# Fitting an antibody to an anti-anti-sigma regulatory factor

How can one antibody grip both a loose strand of protein and the face of a helix? This site on an anti-anti-sigma regulatory factor from Magnetococcaceae poses that problem. Its N-terminal loop offers greasy side chains mixed with backbone groups that need hydrogen bonds, while the nearby helices set hydrophobic patches among polar and charged residues.

The target sequence is: MTFSDSGEIVVTQNDSETVIRVRGRFNVQQLFEVNNIRPSDQPNHSYIIDLTETEFLDSSGMGIILRLREQVSGTKENMVIRNARPGIRRLLETVQFDKLFTVL

The starting antibody Fv is: VH: QVQLQQSGAELVRPGTSVKISCKASGYSLTDHKMGWVKQRPGHGLEWIGDIVAGIDLINYNEKFKGKATLTADTSSSTAYMQLSSLTSEDSAVYFCATVYKKELYWGQGTTLTVSS VL: DIQMTQSSSSFSVSLGDRTTITCKASEDVKKFVAWFQQKPGNAPRLLISGASKLQTGVPSRFSGSGSGKDYTLSITSLQTEDVATYYCQQDKNDSWTFGGGTKLEIK

Folding the sequences together gives this model.
Amino acid sequence: MTFSDSGEIVVTQNDSETVIRVRGRFNVQQLFEVNNIRPSDQPNHSYIIDLTETEFLDSSGMGIILRLREQVSGTKENMVIRNARPGIRRLLETVQFDKLFTVL
Amino acid sequence: QVQLQQSGAELVRPGTSVKISCKASGYSLTDHKMGWVKQRPGHGLEWIGDIVAGIDLINYNEKFKGKATLTADTSSSTAYMQLSSLTSEDSAVYFCATVYKKELYWGQGTTLTVSS
Amino acid sequence: DIQMTQSSSSFSVSLGDRTTITCKASEDVKKFVAWFQQKPGNAPRLLISGASKLQTGVPSRFSGSGSGKDYTLSITSLQTEDVATYYCQQDKNDSWTFGGGTKLEIK
């Protein structure tokens, strides 16, 4: 059960991109908000997972990122994960997210 | 309003299996973690495992692998825990629990008695 | 796995007194500690999260503190309704462990 110091999520969407920013812990607490992200009808729409302020990412958080990719029928080209701190970056590479996402 | 309603008390013989249900209302079962906790008389609380149906993620306490099997039926908004090969050590109150909007909600508990 | 140890299994305390309940983790849990109250026949009730954050509806006579491996729950001005068993729990990782519990009684 994770109810201490929960992460914060902000989703912004315009015609060209959807940006998901998670501050603090990226875990199961973000699943509700991510499940409510509507796929864009726009061609060439990009989905950006911004981890600039993400301090922790667990197996639930990784499962949520994969669920989002499925939910929006994403490709490596239009699904971006950016600004992961070194520990999180190594985790993403270890589980081979760089094959499913553009990791910047 | 979030509510977790568990199935009723069970009296069963050793060596059998039982399936305890936890029906969720007031929120979507697919969007949240459902956890299961064991409490024996005179003992503390033991975390059995959890399931996040929306991402097909199940985690077990190593002590309960092979003993407990967690499933969920999202169409009926019901989580399940099956306990197998029952012994007297499995006699306990079992709780389901979830966190919704940073608040913790518990089921009412299901008493399992394993008696020869 | 992280182990949570409550060294005292029970206390007898007078009404109106202050008491503390301690919990020791096997590793630094970075204040990801919760405290629960459980009365017979009921599910546990969350009192404190994040080592020190008092939950809504919990009386201010309850407080939590600690860091690293060592955490405490304090109850001032003890009331009859505070008779219960108290559990600490780490919520730092996926392996969520509880302490063994401390039963609080009024003498």

Every structure here is a computer model, and every effect on binding is predicted from those models rather than measured. Numbering runs sequentially along each chain. Antibody residues are labelled heavy or light, and all others belong to the target.

At the start, residues from both antibody chains surround the target's M1 and F3. The first two heavy-chain CDR loops lie against the helices, around V28, F32 and S60 to R67. Each round alters the template, meaning the best design so far, and is judged against it.

## Round 1: heavy I55N, heavy V99I and light D91E

Heavy I55 rests on the target's S60, G63, I64 and R67, and heavy V99 touches F3. Light D91 hydrogen-bonds to S4 and, through its backbone, to R25. Changing all three is predicted to weaken binding greatly.

The variant has no reliable docked position, so its contacts cannot be read. Putting a polar amide on the helical patch is one plausible cost, but the three changes cannot be separated.

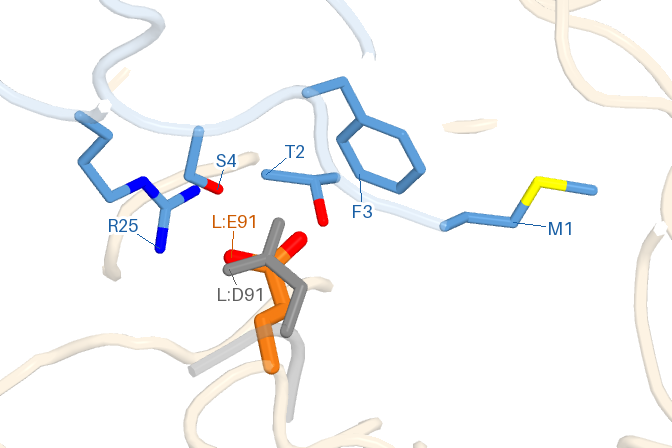
Light D91E near the target's F3, S4 and R25, with the variant laid onto the earlier pose and the old side chain gray, the new one orange and target residues blue. Here and below, any dashes link polar atoms that lie close in one sampled model; the text goes by what most predictions agree on, which may be fewer bonds.

## Round 2: heavy D31R

Heavy D31, in CDR-H1, lies against F32 and hydrogen-bonds to N35. Arginine here brings a large predicted loss of binding.

Again the model cannot place the antibody with confidence. A long, positive side chain may be unable to reproduce the short aspartate's fit against this helix.

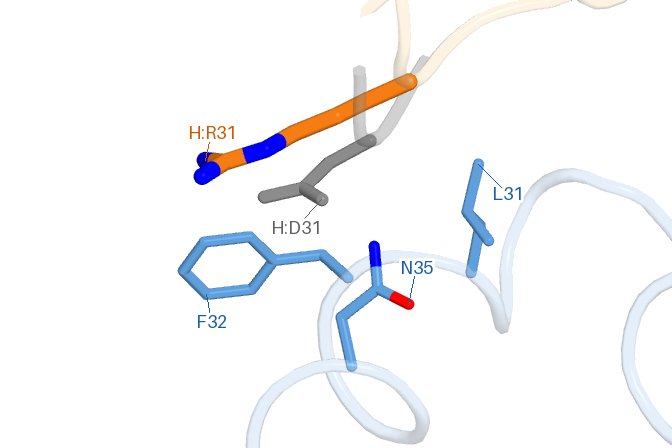
Heavy D31R beside the target's L31, F32 and N35.

## Round 3: light D91N

This round changes only light D91, the CDR-L3 partner of S4 and R25. Asparagine is predicted to weaken binding.

No dependable pose emerges. Asparagine is about the same size as aspartate but trades an accepting oxygen for a donating NH2, which might upset the local hydrogen bonds.

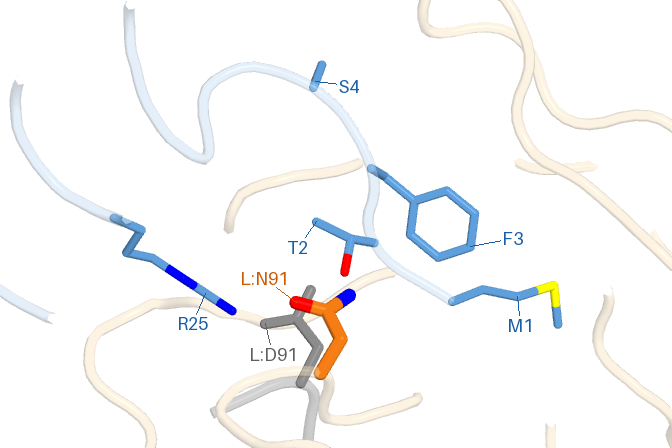
Light D91N with the target's M1 to S4 and R25.

## Round 4: light G50D

Light G50, in CDR-L2, makes a backbone hydrogen bond to S4. With aspartate in its place, predicted binding stays about level, and the template is unchanged.

The new residue only grazes S4 and D5, and light A34 loses touch with F3. The position seems to accept a side chain without getting much use from it.

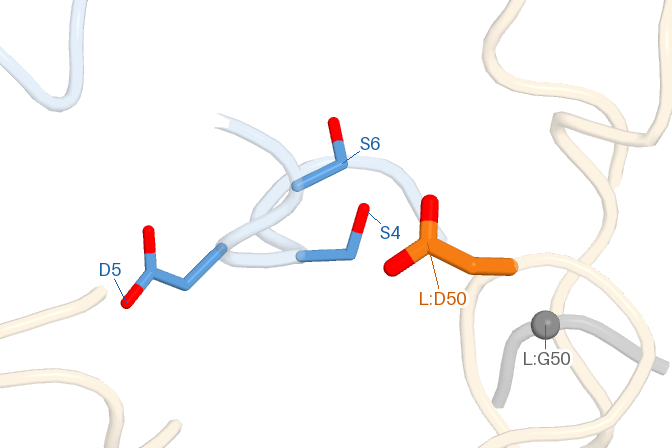
Light G50D next to the target's S4, D5 and S6.

## Round 5: heavy G54Q

The backbone of heavy G54, in CDR-H2, hydrogen-bonds to R67. Glutamine makes little difference to predicted binding and is not kept.

It reaches N35 with a hydrogen bond and leans on R67. Heavy D31 also picks up L31, but heavy I55 comes away from I64, so the gains and losses may cancel.

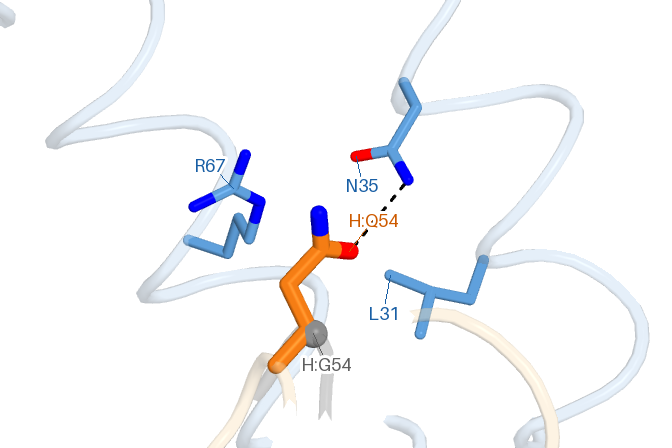
Heavy G54Q among the target's L31, N35 and R67.

## Round 6: heavy D31S, heavy G54H and light V33I

Heavy D31 engages F32 and N35, heavy G54 bonds to R67, and light V33 merely brushes S4. Together, the replacements are predicted to weaken binding sharply.

There is no trustworthy pose to inspect. Round 2 makes the loss of heavy D31 a suspect, though either of the other changes could contribute.

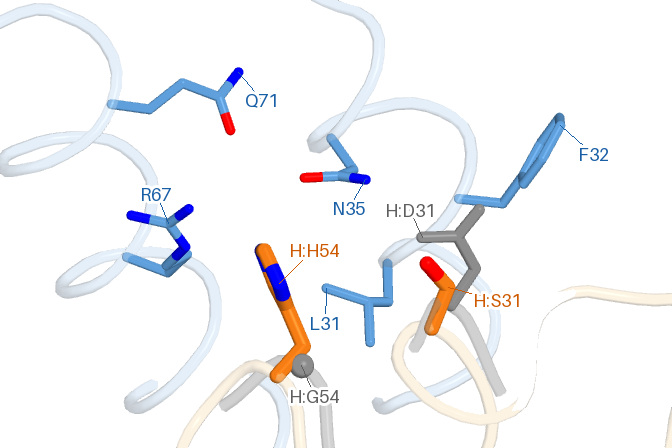
Heavy G54H and heavy D31S near the target's L31, F32, N35 and R67.

## Round 7: heavy Y100D

Heavy Y100 sits in CDR-H3 and has no consistent contact with the target. Swapping it for aspartate is predicted to strengthen binding, and this variant becomes the template.

The aspartate makes no lasting contact either. Backbone hydrogen bonds appear elsewhere, from heavy T30 to N35 and from light K92 to R25. The effect may come through loop shape or the way the antibody settles, but the contacts do not reveal the mechanism.

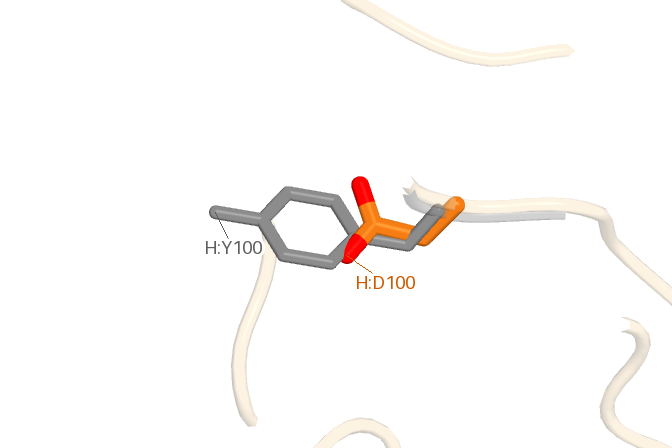
Heavy Y100D, with no target residue close enough to be drawn.

## Round 8: heavy G54A, heavy I55L and heavy V99N

In the new template, heavy G54 scarcely reaches R67, heavy I55 covers S60, G63, I64 and R67, and heavy V99 touches M1 and F3. Predicted binding improves with this trio, and all three changes carry forward.

Heavy A54 makes a backbone hydrogen bond to R67, and heavy L55 covers the same patch as isoleucine. Heavy N99 stays against F3 while adding a hydrogen bond to Q29. Nearby, heavy K101 now lies on Q29, hydrogen-bonds to Q30 and forms a salt bridge with E33, although light K92 lets go of R25.

A better match between CDR-H3 and the polar side of the helix could explain the gain, but no single change can claim it.

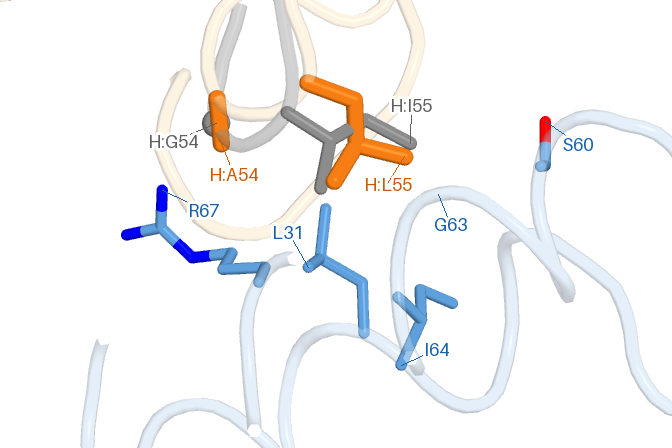
Heavy I55L and heavy G54A against the target's L31, S60, G63, I64 and R67.

## Round 9: heavy T30S, heavy N99V and light F32Y

Heavy T30 bonds to N35 through its backbone, heavy N99 contacts F3 and Q29, and light F32 rests on R25. This combination is predicted to weaken binding.

The serine keeps the N35 bond, and the tyrosine touches S4 as well as R25. Valine sits on M1 and F3 but cannot supply the side-chain hydrogen bond to Q29, and heavy K101 loses Q29, Q30 and E33. This mirrors round 8 and suggests that heavy N99 helps position the loop, though it is still not tested alone.

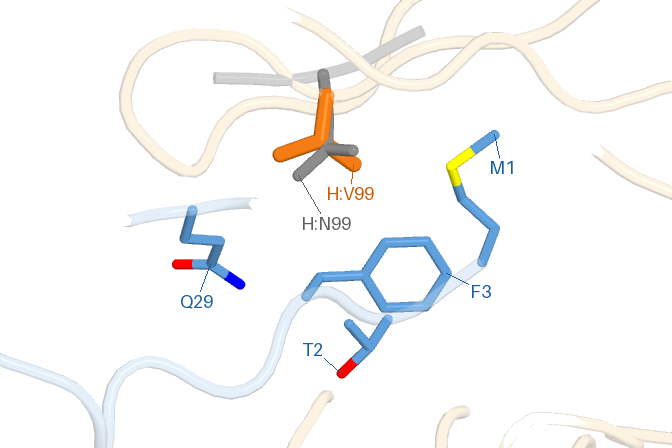
Heavy N99V with the target's M1, T2, F3 and Q29.

## Round 10: light K92R

Light K92 has only glancing contact with R25 and F56. Arginine leaves predicted binding essentially where it was, so lysine stays.

Light R92 makes a backbone hydrogen bond to R25. Lysine did the same in round 7, so this bond does not require the new side chain.

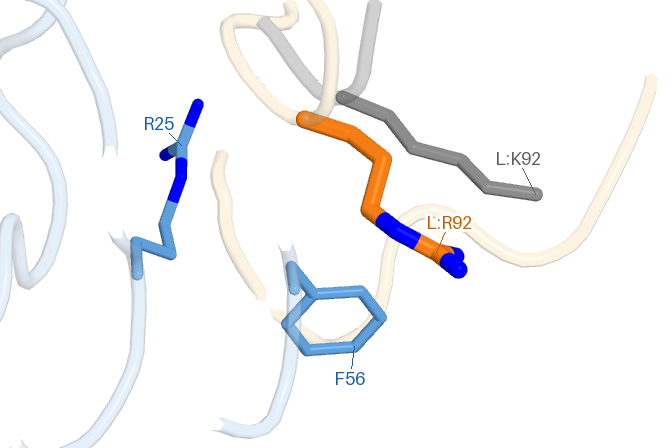
Light K92R near the target's R25 and F56.

## Round 11: heavy K101W

Heavy K101 spans Q29, Q30 and E33, making its salt bridge with the last of these. The prediction for tryptophan is weaker binding.

The ring only skims S4, and light Q89 loses a hydrogen bond to the backbone of M1. A flexible, positive side chain probably suits this polar, acidic spot better than a rigid aromatic one.

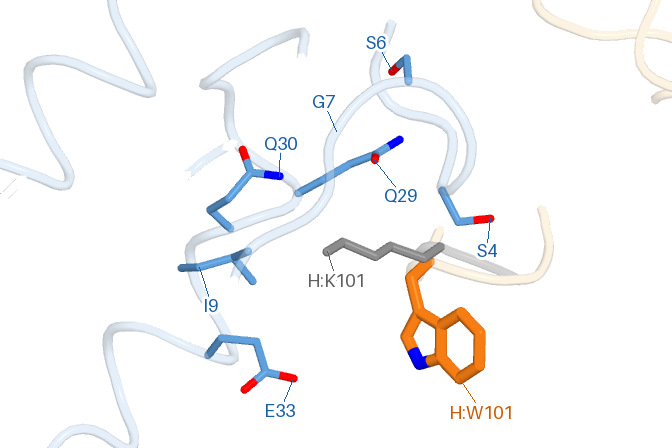
Heavy K101W near the target's S4, Q29, Q30 and E33.

## Round 12: light D91K

By now light D91 hydrogen-bonds to the backbones of F3 and S4 and to the S4 side chain. It also holds R25 by a backbone bond and a salt bridge. Reversing its charge has almost no predicted effect, and the template keeps aspartate.

Lysine retains only the backbone bond to R25. Light K92 regains its own bond there, while heavy L104 loses F3 and light Q89 loses M1. These contacts do not explain the tolerance. Round 3 used an earlier template, but this result argues against a strict need for negative charge here.

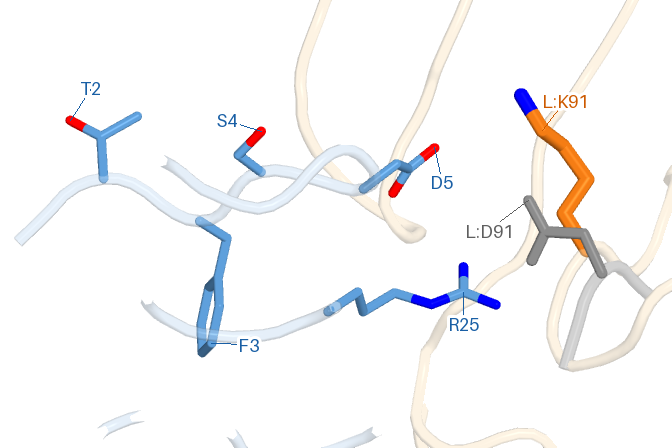
Light D91K beside the target's F3, S4, D5 and R25.

## Round 13: light A34M

Light A34, at the end of CDR-L1, makes only faint contact with S4 in this template. Methionine is predicted to strengthen binding and is carried forward.

The longer side chain reaches F3. Light F32 gains S4 and light K92 bonds to R25, while heavy L57 leaves S59 and light D91 loses its salt bridge. The likely benefit is that a flexible, hydrophobic residue fills space beside the F3 ring that alanine left open.

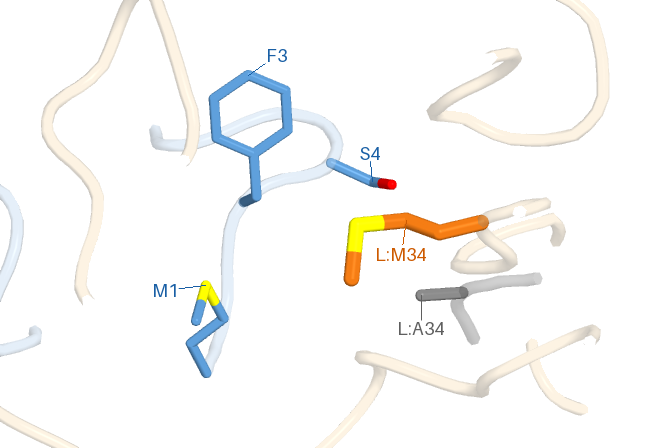
Light A34M with the target's M1, F3 and S4.

## Round 14: heavy L55V, heavy K101R and heavy K102R

Heavy L55 covers S60, G63, I64 and R67. Heavy K101 now lies on S6 and Q29 and hydrogen-bonds to Q30, while heavy K102 hardly meets F3. Predicted binding falls steeply when all three change.

Heavy R101 looks well connected, with hydrogen bonds to S6, G7, Q29 and Q30 and a salt bridge to E33. Heavy R102 remains marginal. However, the shorter valine loses S60, heavy N99 loses M1 and T2, and light F32 leaves S4. The added polar bonds apparently cannot make up for a poorer fit elsewhere, though the responsible change is uncertain.

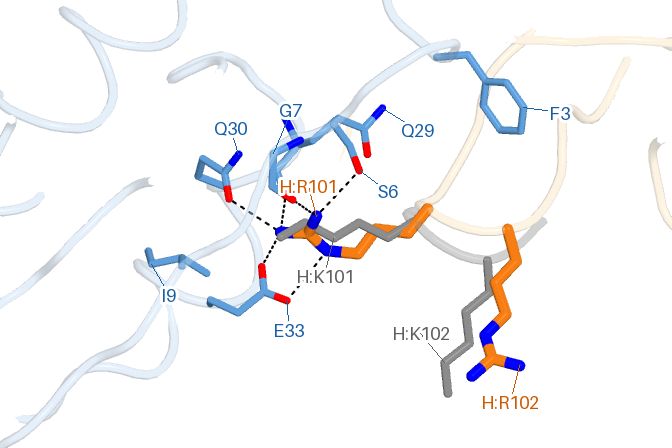
Heavy K101R and heavy K102R near the target's F3, S6, G7, Q29, Q30 and E33.

## Round 15: heavy L104G

Heavy L104, at the base of CDR-H3, presses against M1 and F3. Removing its side chain is predicted to weaken binding severely.

Glycine makes no sustained contact, the pose shifts, and heavy N99 loses M1, T2 and F3. Light D91 recovers its salt bridge with R25, to little avail. The leucine probably forms a wall of the pocket that holds the target's N-terminus, and glycine may also loosen the loop.

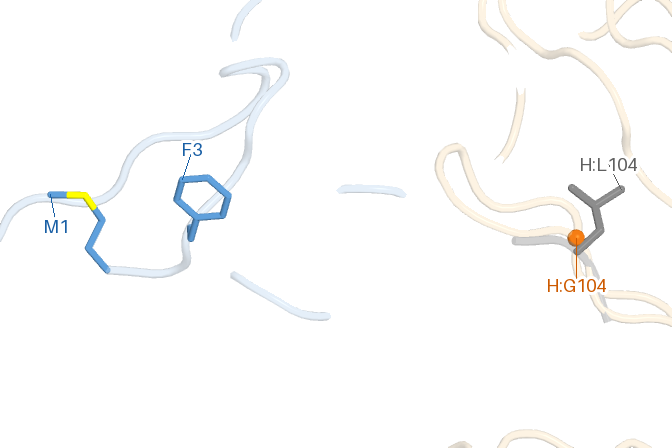
Heavy L104G beside the target's M1 and F3.

## Round 16: heavy L55M

Heavy L55 is the CDR-H2 residue seated on S60, G63, I64 and R67. Methionine in its place is predicted to weaken binding by a wide margin.

It keeps G63 and I64 and finds L31, but gives up S60 and R67. Neighbouring contacts rearrange too: heavy H32 gains the target's F32, while heavy T30 loses N35, heavy K33 loses V28 and heavy N99 loses M1. Hydrophobicity alone seems insufficient here, and the branched shape of leucine or isoleucine may fit the helix better.

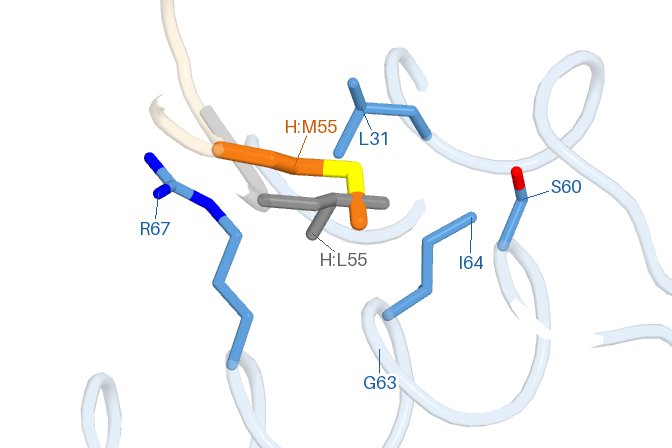
Heavy L55M against the target's L31, S60, G63, I64 and R67.

## The resulting design

The best design overall comes from round 13. It carries heavy G54A, I55L, V99N and Y100D together with light A34M. Its modelled interface is confident, and it is predicted to bind far more strongly than the starting antibody.

Its sequence is: VH: QVQLQQSGAELVRPGTSVKISCKASGYSLTDHKMGWVKQRPGHGLEWIGDIVAALDLINYNEKFKGKATLTADTSSSTAYMQLSSLTSEDSAVYFCATNDKKELYWGQGTTLTVSS VL: DIQMTQSSSSFSVSLGDRTTITCKASEDVKKFVMWFQQKPGNAPRLLISGASKLQTGVPSRFSGSGSGKDYTLSITSLQTEDVATYYCQQDKNDSWTFGGGTKLEIK

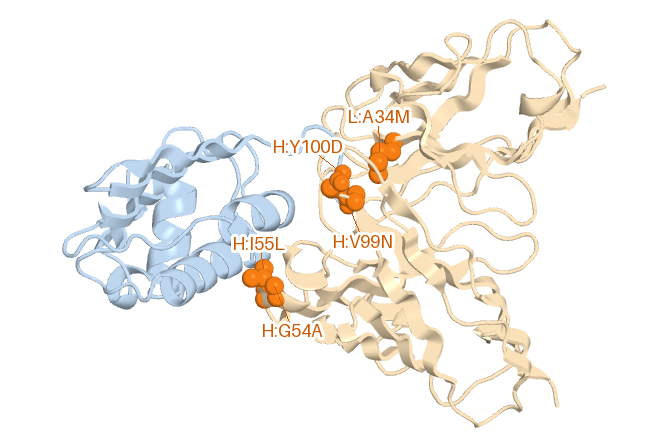
The whole final complex, with the target pale blue, the antibody pale orange and the side chains that differ from the start shown as orange spheres.

## What this target wants from a binder

The predictions favor a well-filled, largely hydrophobic pocket for the target's M1 and F3. Heavy L104 and light M34 have the most direct support, with light L46 and W96 also lining the site. Light D91 supplies hydrogen bonds along this stretch, although its charge appears negotiable.

On the helices, the models favor a branched hydrophobic residue at heavy 55, leucine or isoleucine, that spans S60 to R67. They also favor keeping the short, polar heavy D31 against F32 and N35. In CDR-H3, the preferred arrangement has asparagine at heavy 99, a flexible lysine at heavy 101 facing Q29 and Q30, and aspartate at heavy 100, which seems to act indirectly.

The changes to avoid, on these predictions, are glycine at heavy 104, methionine at heavy 55, arginine at heavy 31, tryptophan at heavy 101 and, at least in the starting antibody, asparagine at light 91. Extra hydrogen bonds and salt bridges are not expected to pay when they come with a looser fit around the N-terminus or the helical patch.